# Editing a minibinder against Neisseria suppressor for copper-sensitivity D

The target is a secreted Neisseria protein, suppressor for copper-sensitivity D, or possibly one domain of it.

Target sequence: MLVYFWGSWCGVCRYQSPIIDDLAADGVPVVGVAVRSGSSAEVAAYMAKRGLGFPTVNDEDGGLARSWRIVATPAVVLVKNGKMVHYTTGISSYWGLRARIFQADVFG

The binding site combines nonpolar strand residues with neighboring loops and helices. A 68-residue minibinder covers it mainly with its first two helices.

Starting binder: GLSAEELWLRAFDAMREEIRAAAAREDDDEESREYRRQLRELFEKHAESFEENGGSAEAFLEFLREFQ

Every structure and effect described here is a prediction, and none comes from measurement. Each mutant is compared with the parent, meaning the best design so far.

## Leu7Met

Binder Leu7, in helix 1, rests against target Ala24 and Pro55. With methionine here, predicted affinity rises, and the mutant becomes the parent.

Met7 keeps target Ala24 and trades Pro55 for Ala25, Gly53 and Phe54. Binder Leu2 also settles against target Ala25 and Gly27, forming a backbone-to-backbone hydrogen bond with Ala25. The benefit may come from the flexible side chain, the better anchored N-terminus, or both.

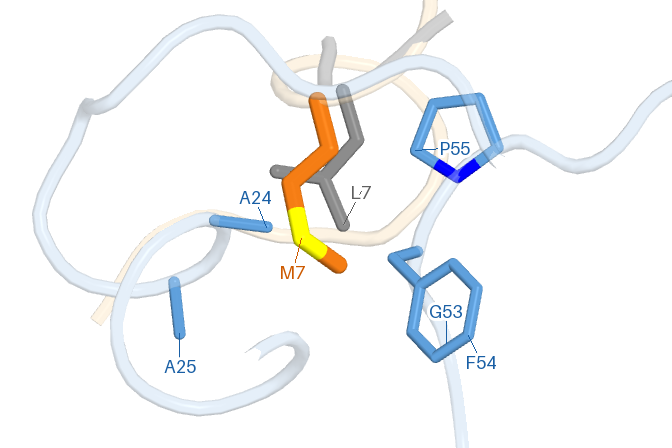
Leu7Met, with the old side chain gray, the new one orange, and target Ala24, Ala25, Gly53, Phe54 and Pro55 blue. Each close-up shows one of several predicted models, with close polar atoms joined by dashes; a bond that most other predictions lack is treated as absent in the text.

## Met15Val

Met15, in binder helix 1, touches target Met1 and Val31. The valine mutant is a poorer predicted binder, so methionine stays.

Val15 reaches only target Met1. Valine is probably too short to cover this nonpolar patch, and its branching next to the backbone suits a helix less well.

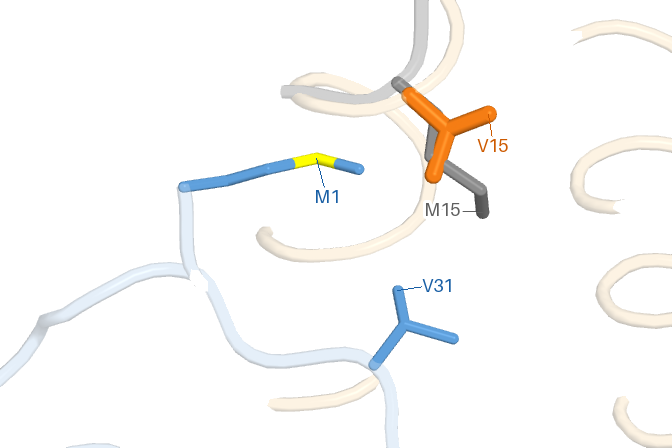
Met15Val beside target Met1 and Val31.

## Ser49Val

Binder Ser49, in helix 2, has no lasting contact with the target. Predicted affinity falls sharply when it becomes valine, and the edit is dropped.

Val49 meets target Val57, a nonpolar pairing that does not explain the loss. Its branched shape may be hard to accommodate in this part of the helix.

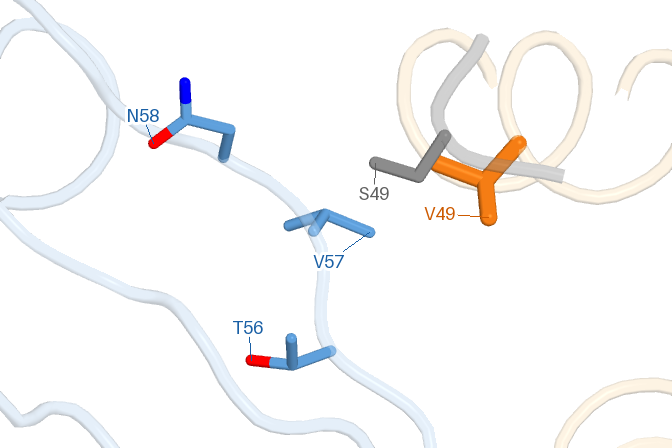
Ser49Val near target Thr56, Val57 and Asn58.

## Met7Gln, Tyr35Leu and Gln38Leu

Binder Met7 contacts target Ala24, Ala25, Gly53 and Phe54. In helix 2, Tyr35 covers target Val79, Gly82, Lys83 and Met84, while Gln38 touches and hydrogen-bonds with target Ser67 and Trp68. Together, the three edits are predicted to stabilize the complex greatly, and all are carried forward.

Gln7 lies against target Ala24 and Pro55, Leu35 gives up Val79, and Leu38 stays on Ser67 and Trp68 without the hydrogen bonds. Binder Glu18 gains target Met1, while binder Glu41 loses its hydrogen bond to Ser67. The leucines may seat helix 2 more comfortably, but no single edit can be credited.

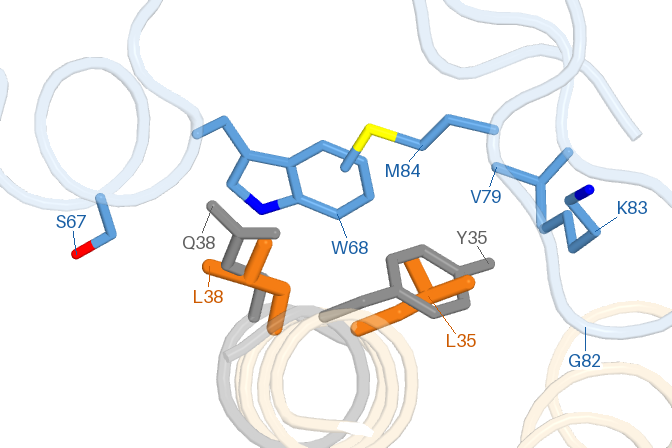
Tyr35Leu and Gln38Leu with target Ser67, Trp68, Val79, Gly82, Lys83 and Met84.

## Ala21Thr

Late in binder helix 1, Ala21 sits against target Asn81. Threonine is predicted to destabilize the complex, and the parent stands.

Thr21 touches target Gly82 as well as Asn81. The added contact probably fails to repay the cost of replacing helix-favoring alanine with a branched, polar residue.

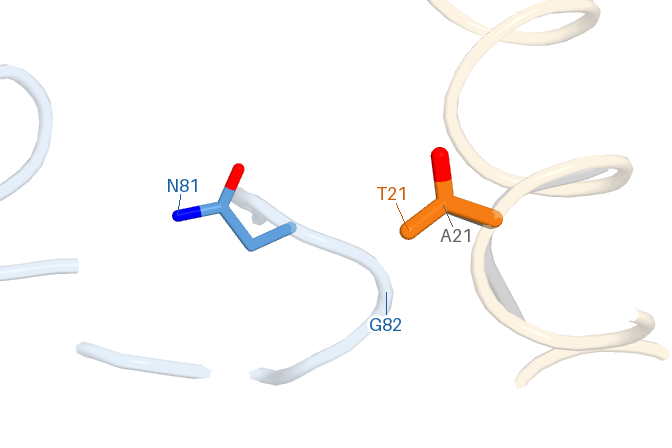
Ala21Thr next to target Asn81 and Gly82.

## Leu39Phe

Leu39, in binder helix 2, leans on target Trp68. Phenylalanine makes a much poorer predicted binder and is not kept.

Phe39 retains Trp68 and adds target Val79. Binder Glu41 regains its hydrogen bond to target Ser67, but binder Met15 loses target Val31. These changes elsewhere suggest that the rigid ring shifts how the helices sit.

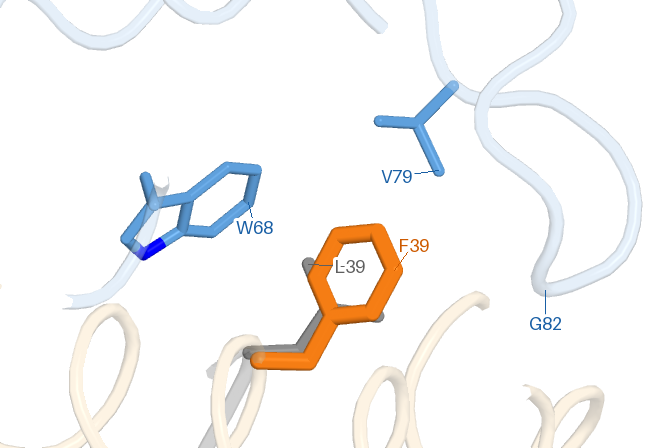
Leu39Phe with target Trp68, Val79 and Gly82.

## Gly1Trp, Leu38Phe and Glu41Leu

Binder Gly1 grazes target Ala25, Leu38 contacts target Ser67 and Trp68, and Glu41 lies along target Leu64. With all three replaced, predicted affinity falls steeply, so the parent is unchanged.

Trp1 rests on Ala25, Leu41 keeps Leu64, and Phe38 reaches target Val3, Phe5, Leu64 and Trp68. Binder Glu30 gains a salt bridge with target Arg69. However, binder Leu35 moves from target Gly82 and Met84 to Trp68, which binder Leu39 loses. The ring at 38 may displace its neighbors, though the edits cannot be separated.

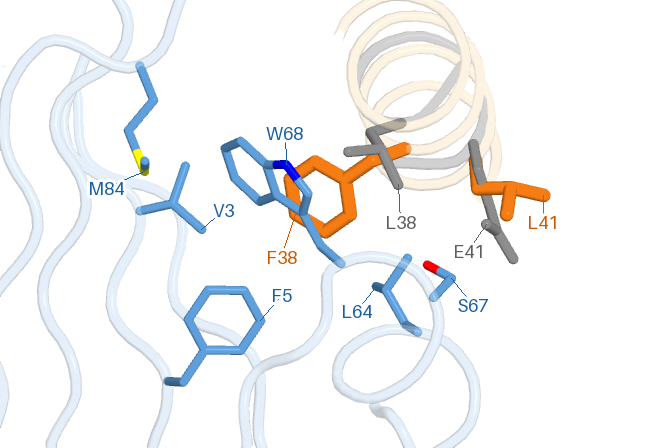
Leu38Phe and Glu41Leu among target Val3, Phe5, Leu64, Ser67 and Trp68.

## Glu18Gln, Arg25Ser and Glu52Gly

Binder Glu18 touches target Met1, Val79 and Lys80 and hydrogen-bonds to the backbone of Asn81 and Gly82. Binder Arg25 lies against the similarly charged target Lys83, and binder Glu52 only brushes target Ser40. The combination is predicted to destabilize the complex severely and is discarded.

Gln18 preserves the glutamate's contacts, Ser25 hardly reaches Lys83, and Gly52 has no stable partner. Binder Arg10 also loses target Pro29. Any relief of charge repulsion may be outweighed by lost arginine packing or by glycine loosening helix 2.

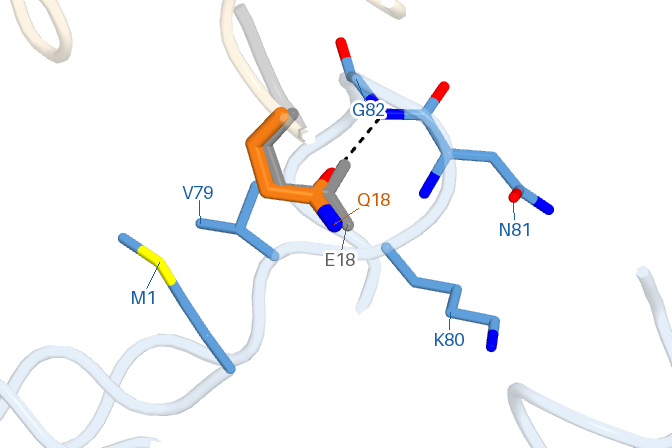
Glu18Gln with target Met1, Val79, Lys80, Asn81 and Gly82.

## His46Met

His46, in binder helix 2, contacts target Val57. The methionine mutant is a better predicted binder and takes over as the parent.

Met46 spans target Val31 and Val57, and a flexible, nonpolar chain plausibly suits these strand valines better than a polar ring. Binder Leu2, Trp8 and Ser49 gain target Ala25, Thr56 and Val57, respectively, while binder Arg10, Met15 and Glu18 lose Pro29, Val31 and Met1.

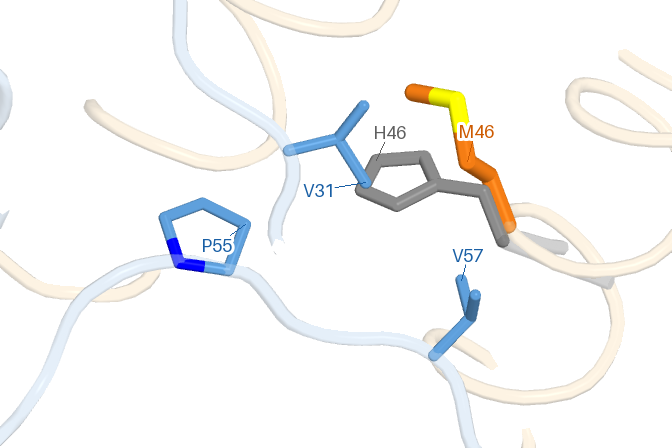
His46Met facing target Val31, Pro55 and Val57.

## Glu51Ala

Binder Glu51, in helix 2, makes no persistent target contact. On changing it to alanine, predicted affinity falls, so glutamate remains.

Ala51 does not engage the target either. Binder Arg25 moves away from the charge of target Lys83 and hydrogen-bonds to the backbone of Gly82. These contacts do not explain the loss.

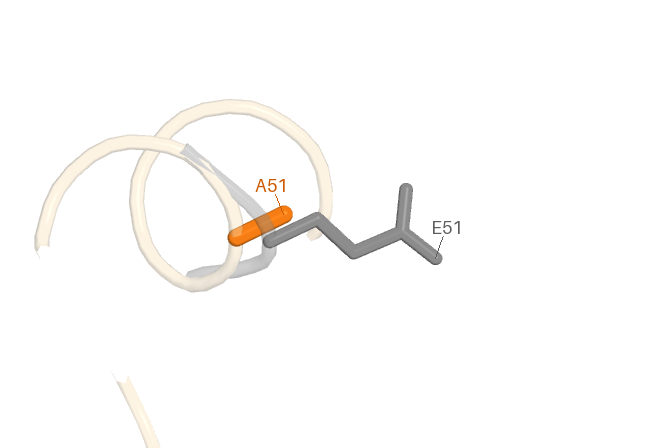
Glu51Ala, with no target residue near enough to draw.

## Gly1Val, Trp8Leu and Leu35Trp

Binder Gly1 skims target Ala25, Trp8 covers target Pro55 and Thr56, and Leu35 meets target Lys83 and Met84. This triple mutant is a far poorer predicted binder and is set aside.

Val1 contacts Ala25, and Leu8 keeps only Pro55. Trp35 adds target Trp68, Val79 and Gly82, hydrogen-bonding to the Gly82 backbone, while binder Arg25 stops resting on Lys83. Reduced coverage at 8 or crowding at 35 could be responsible.

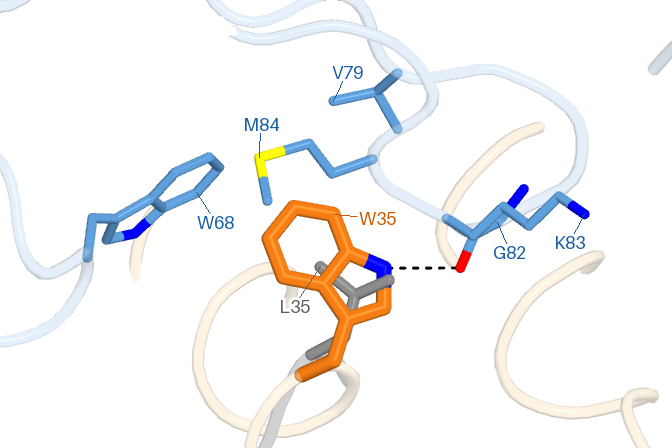
Leu35Trp against target Trp68, Val79, Gly82, Lys83 and Met84.

## Glu18Gln

In the current parent, binder Glu18 contacts target Val79 and Lys80 and hydrogen-bonds to the backbone of Asn81 and Gly82. Glutamine alone leaves predicted affinity about the same, and the parent is retained.

Gln18 keeps these interactions and adds target Met1, so the charge appears dispensable. The earlier loss with this edit therefore more likely reflects Arg25Ser, Glu52Gly or both, although that parent differs at position 46.

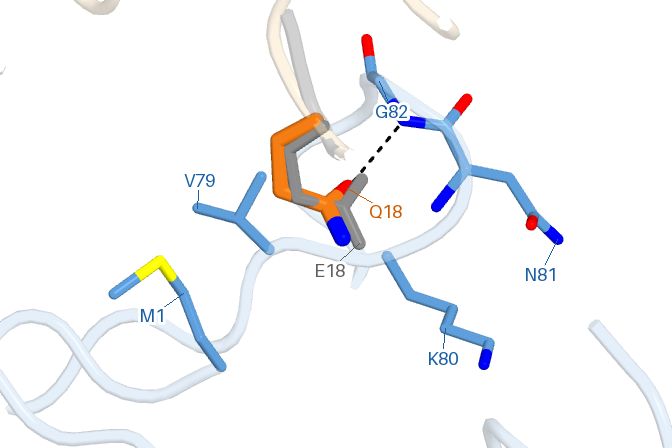
Glu18Gln beside target Met1 and Val79 through Gly82.

## Asp28Gly

Asp28 lies in a binder loop, without a steady partner on the target. Glycine is predicted neither to stabilize nor to destabilize the complex appreciably, and is not adopted.

Gly28 also stays off the target, although binder Leu35 regains target Gly82. This loop position probably tolerates extra flexibility.

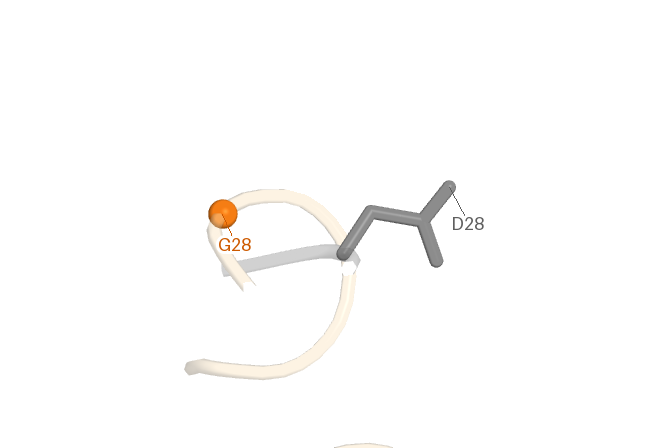
Asp28Gly, with no target residue close enough to show.

## Leu38Arg

Binder Leu38 sits against target Ser67 and Trp68. With arginine, predicted affinity is essentially unchanged, so leucine stays.

Arg38 keeps both contacts and hydrogen-bonds to the Ser67 backbone, and binder Glu41 also bonds to Ser67. The arginine's hydrocarbon stem may stand in for leucine, while repulsion from nearby target Arg69 could offset the new bonds.

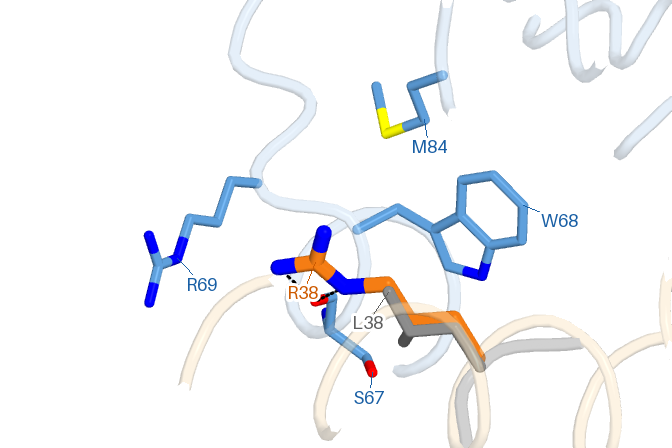
Leu38Arg near target Ser67, Trp68, Arg69 and Met84.

## Ala4Arg, Glu52Ala and Ala59Glu

Binder Ala4, in helix 1, and Ala59, in helix 3, have no consistent target contacts, and Glu52 just reaches target Ser40. The mutant is about as good a predicted binder as the parent, which it does not replace.

Arg4 forms a salt bridge with target Asp21 and touches Gly53. Ala52 and Glu59 do not engage the target, and binder Ser49 loses target Val57. A salt bridge at the rim may add little because water competes for both charges, or the edits may offset one another.

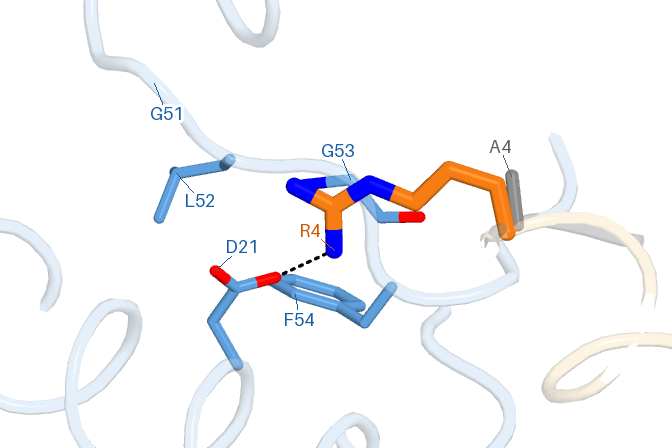
Ala4Arg with target Asp21 and Gly51 through Phe54.

## Ala11Ile

Ala11, in binder helix 1, lightly touches target Met1, Pro29 and Val30. Isoleucine is predicted to destabilize the complex, and alanine is kept.

Ile11 presses against those residues and target Val31 and Pro55, while binder Trp8 loses target Thr56. The larger side chain may act as a wedge where alanine lets the helix lie close.

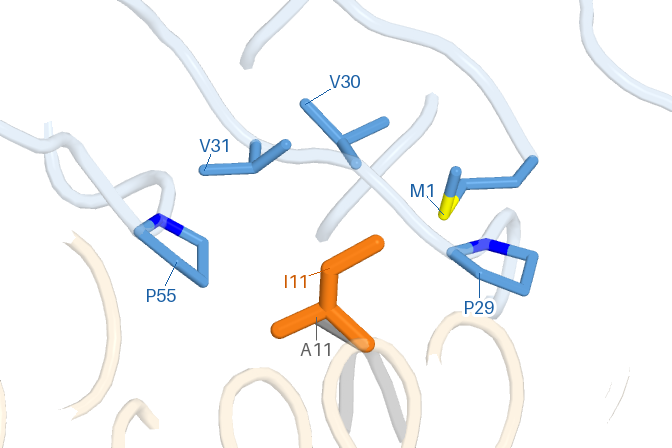
Ala11Ile among target Met1, Pro29, Val30, Val31 and Pro55.

## The final design: Leu7Gln, Tyr35Leu, Gln38Leu and His46Met

The best design overall is the His46Met mutant, which inherits Gln7, Leu35 and Leu38. It is a far better predicted binder than the start, and its interface is modelled with confidence.

Final binder: GLSAEEQWLRAFDAMREEIRAAAAREDDDEESRELRRLLRELFEKMAESFEENGGSAEAFLEFLREFQ

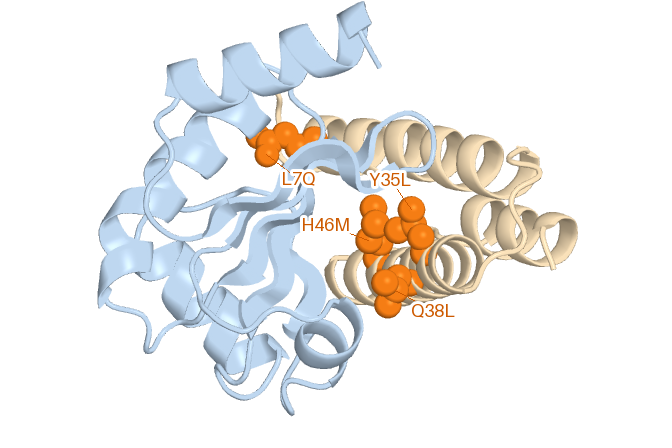
The final complex, with the target pale blue, the binder pale orange and side chains that differ from the start as orange spheres.

## What this target wants from a binder

The predictions favor medium-sized nonpolar side chains along binder helix 2: Leu35 on target Lys83 and Met84, Leu39 on Trp68, and Met46 across Val31 and Val57. Binder Leu42, never edited, sits among them on target Val3, Val31 and Trp68. Position 38 accepts leucine or arginine.

In helix 1, they favor methionine's reach at 15 and glutamate or glutamine at 18 to hydrogen-bond with the backbone of target Asn81 and Gly82. Binder Gln7 and Trp8 cover the area around target Pro55, though neither is tested in isolation, and the binder's Leu2 backbone pairs with target Ala25.

They disfavor branched replacements for the small binder residues at 11, 21 and 49, phenylalanine at 39, and alanine at 51. New aromatic rings at 35 and 38, serine at 25 and glycine at 52 are suspect, but only from combined edits. On this surface, side chains that fit without disturbing their neighbors appear to serve predicted affinity better than those that simply touch more of the target.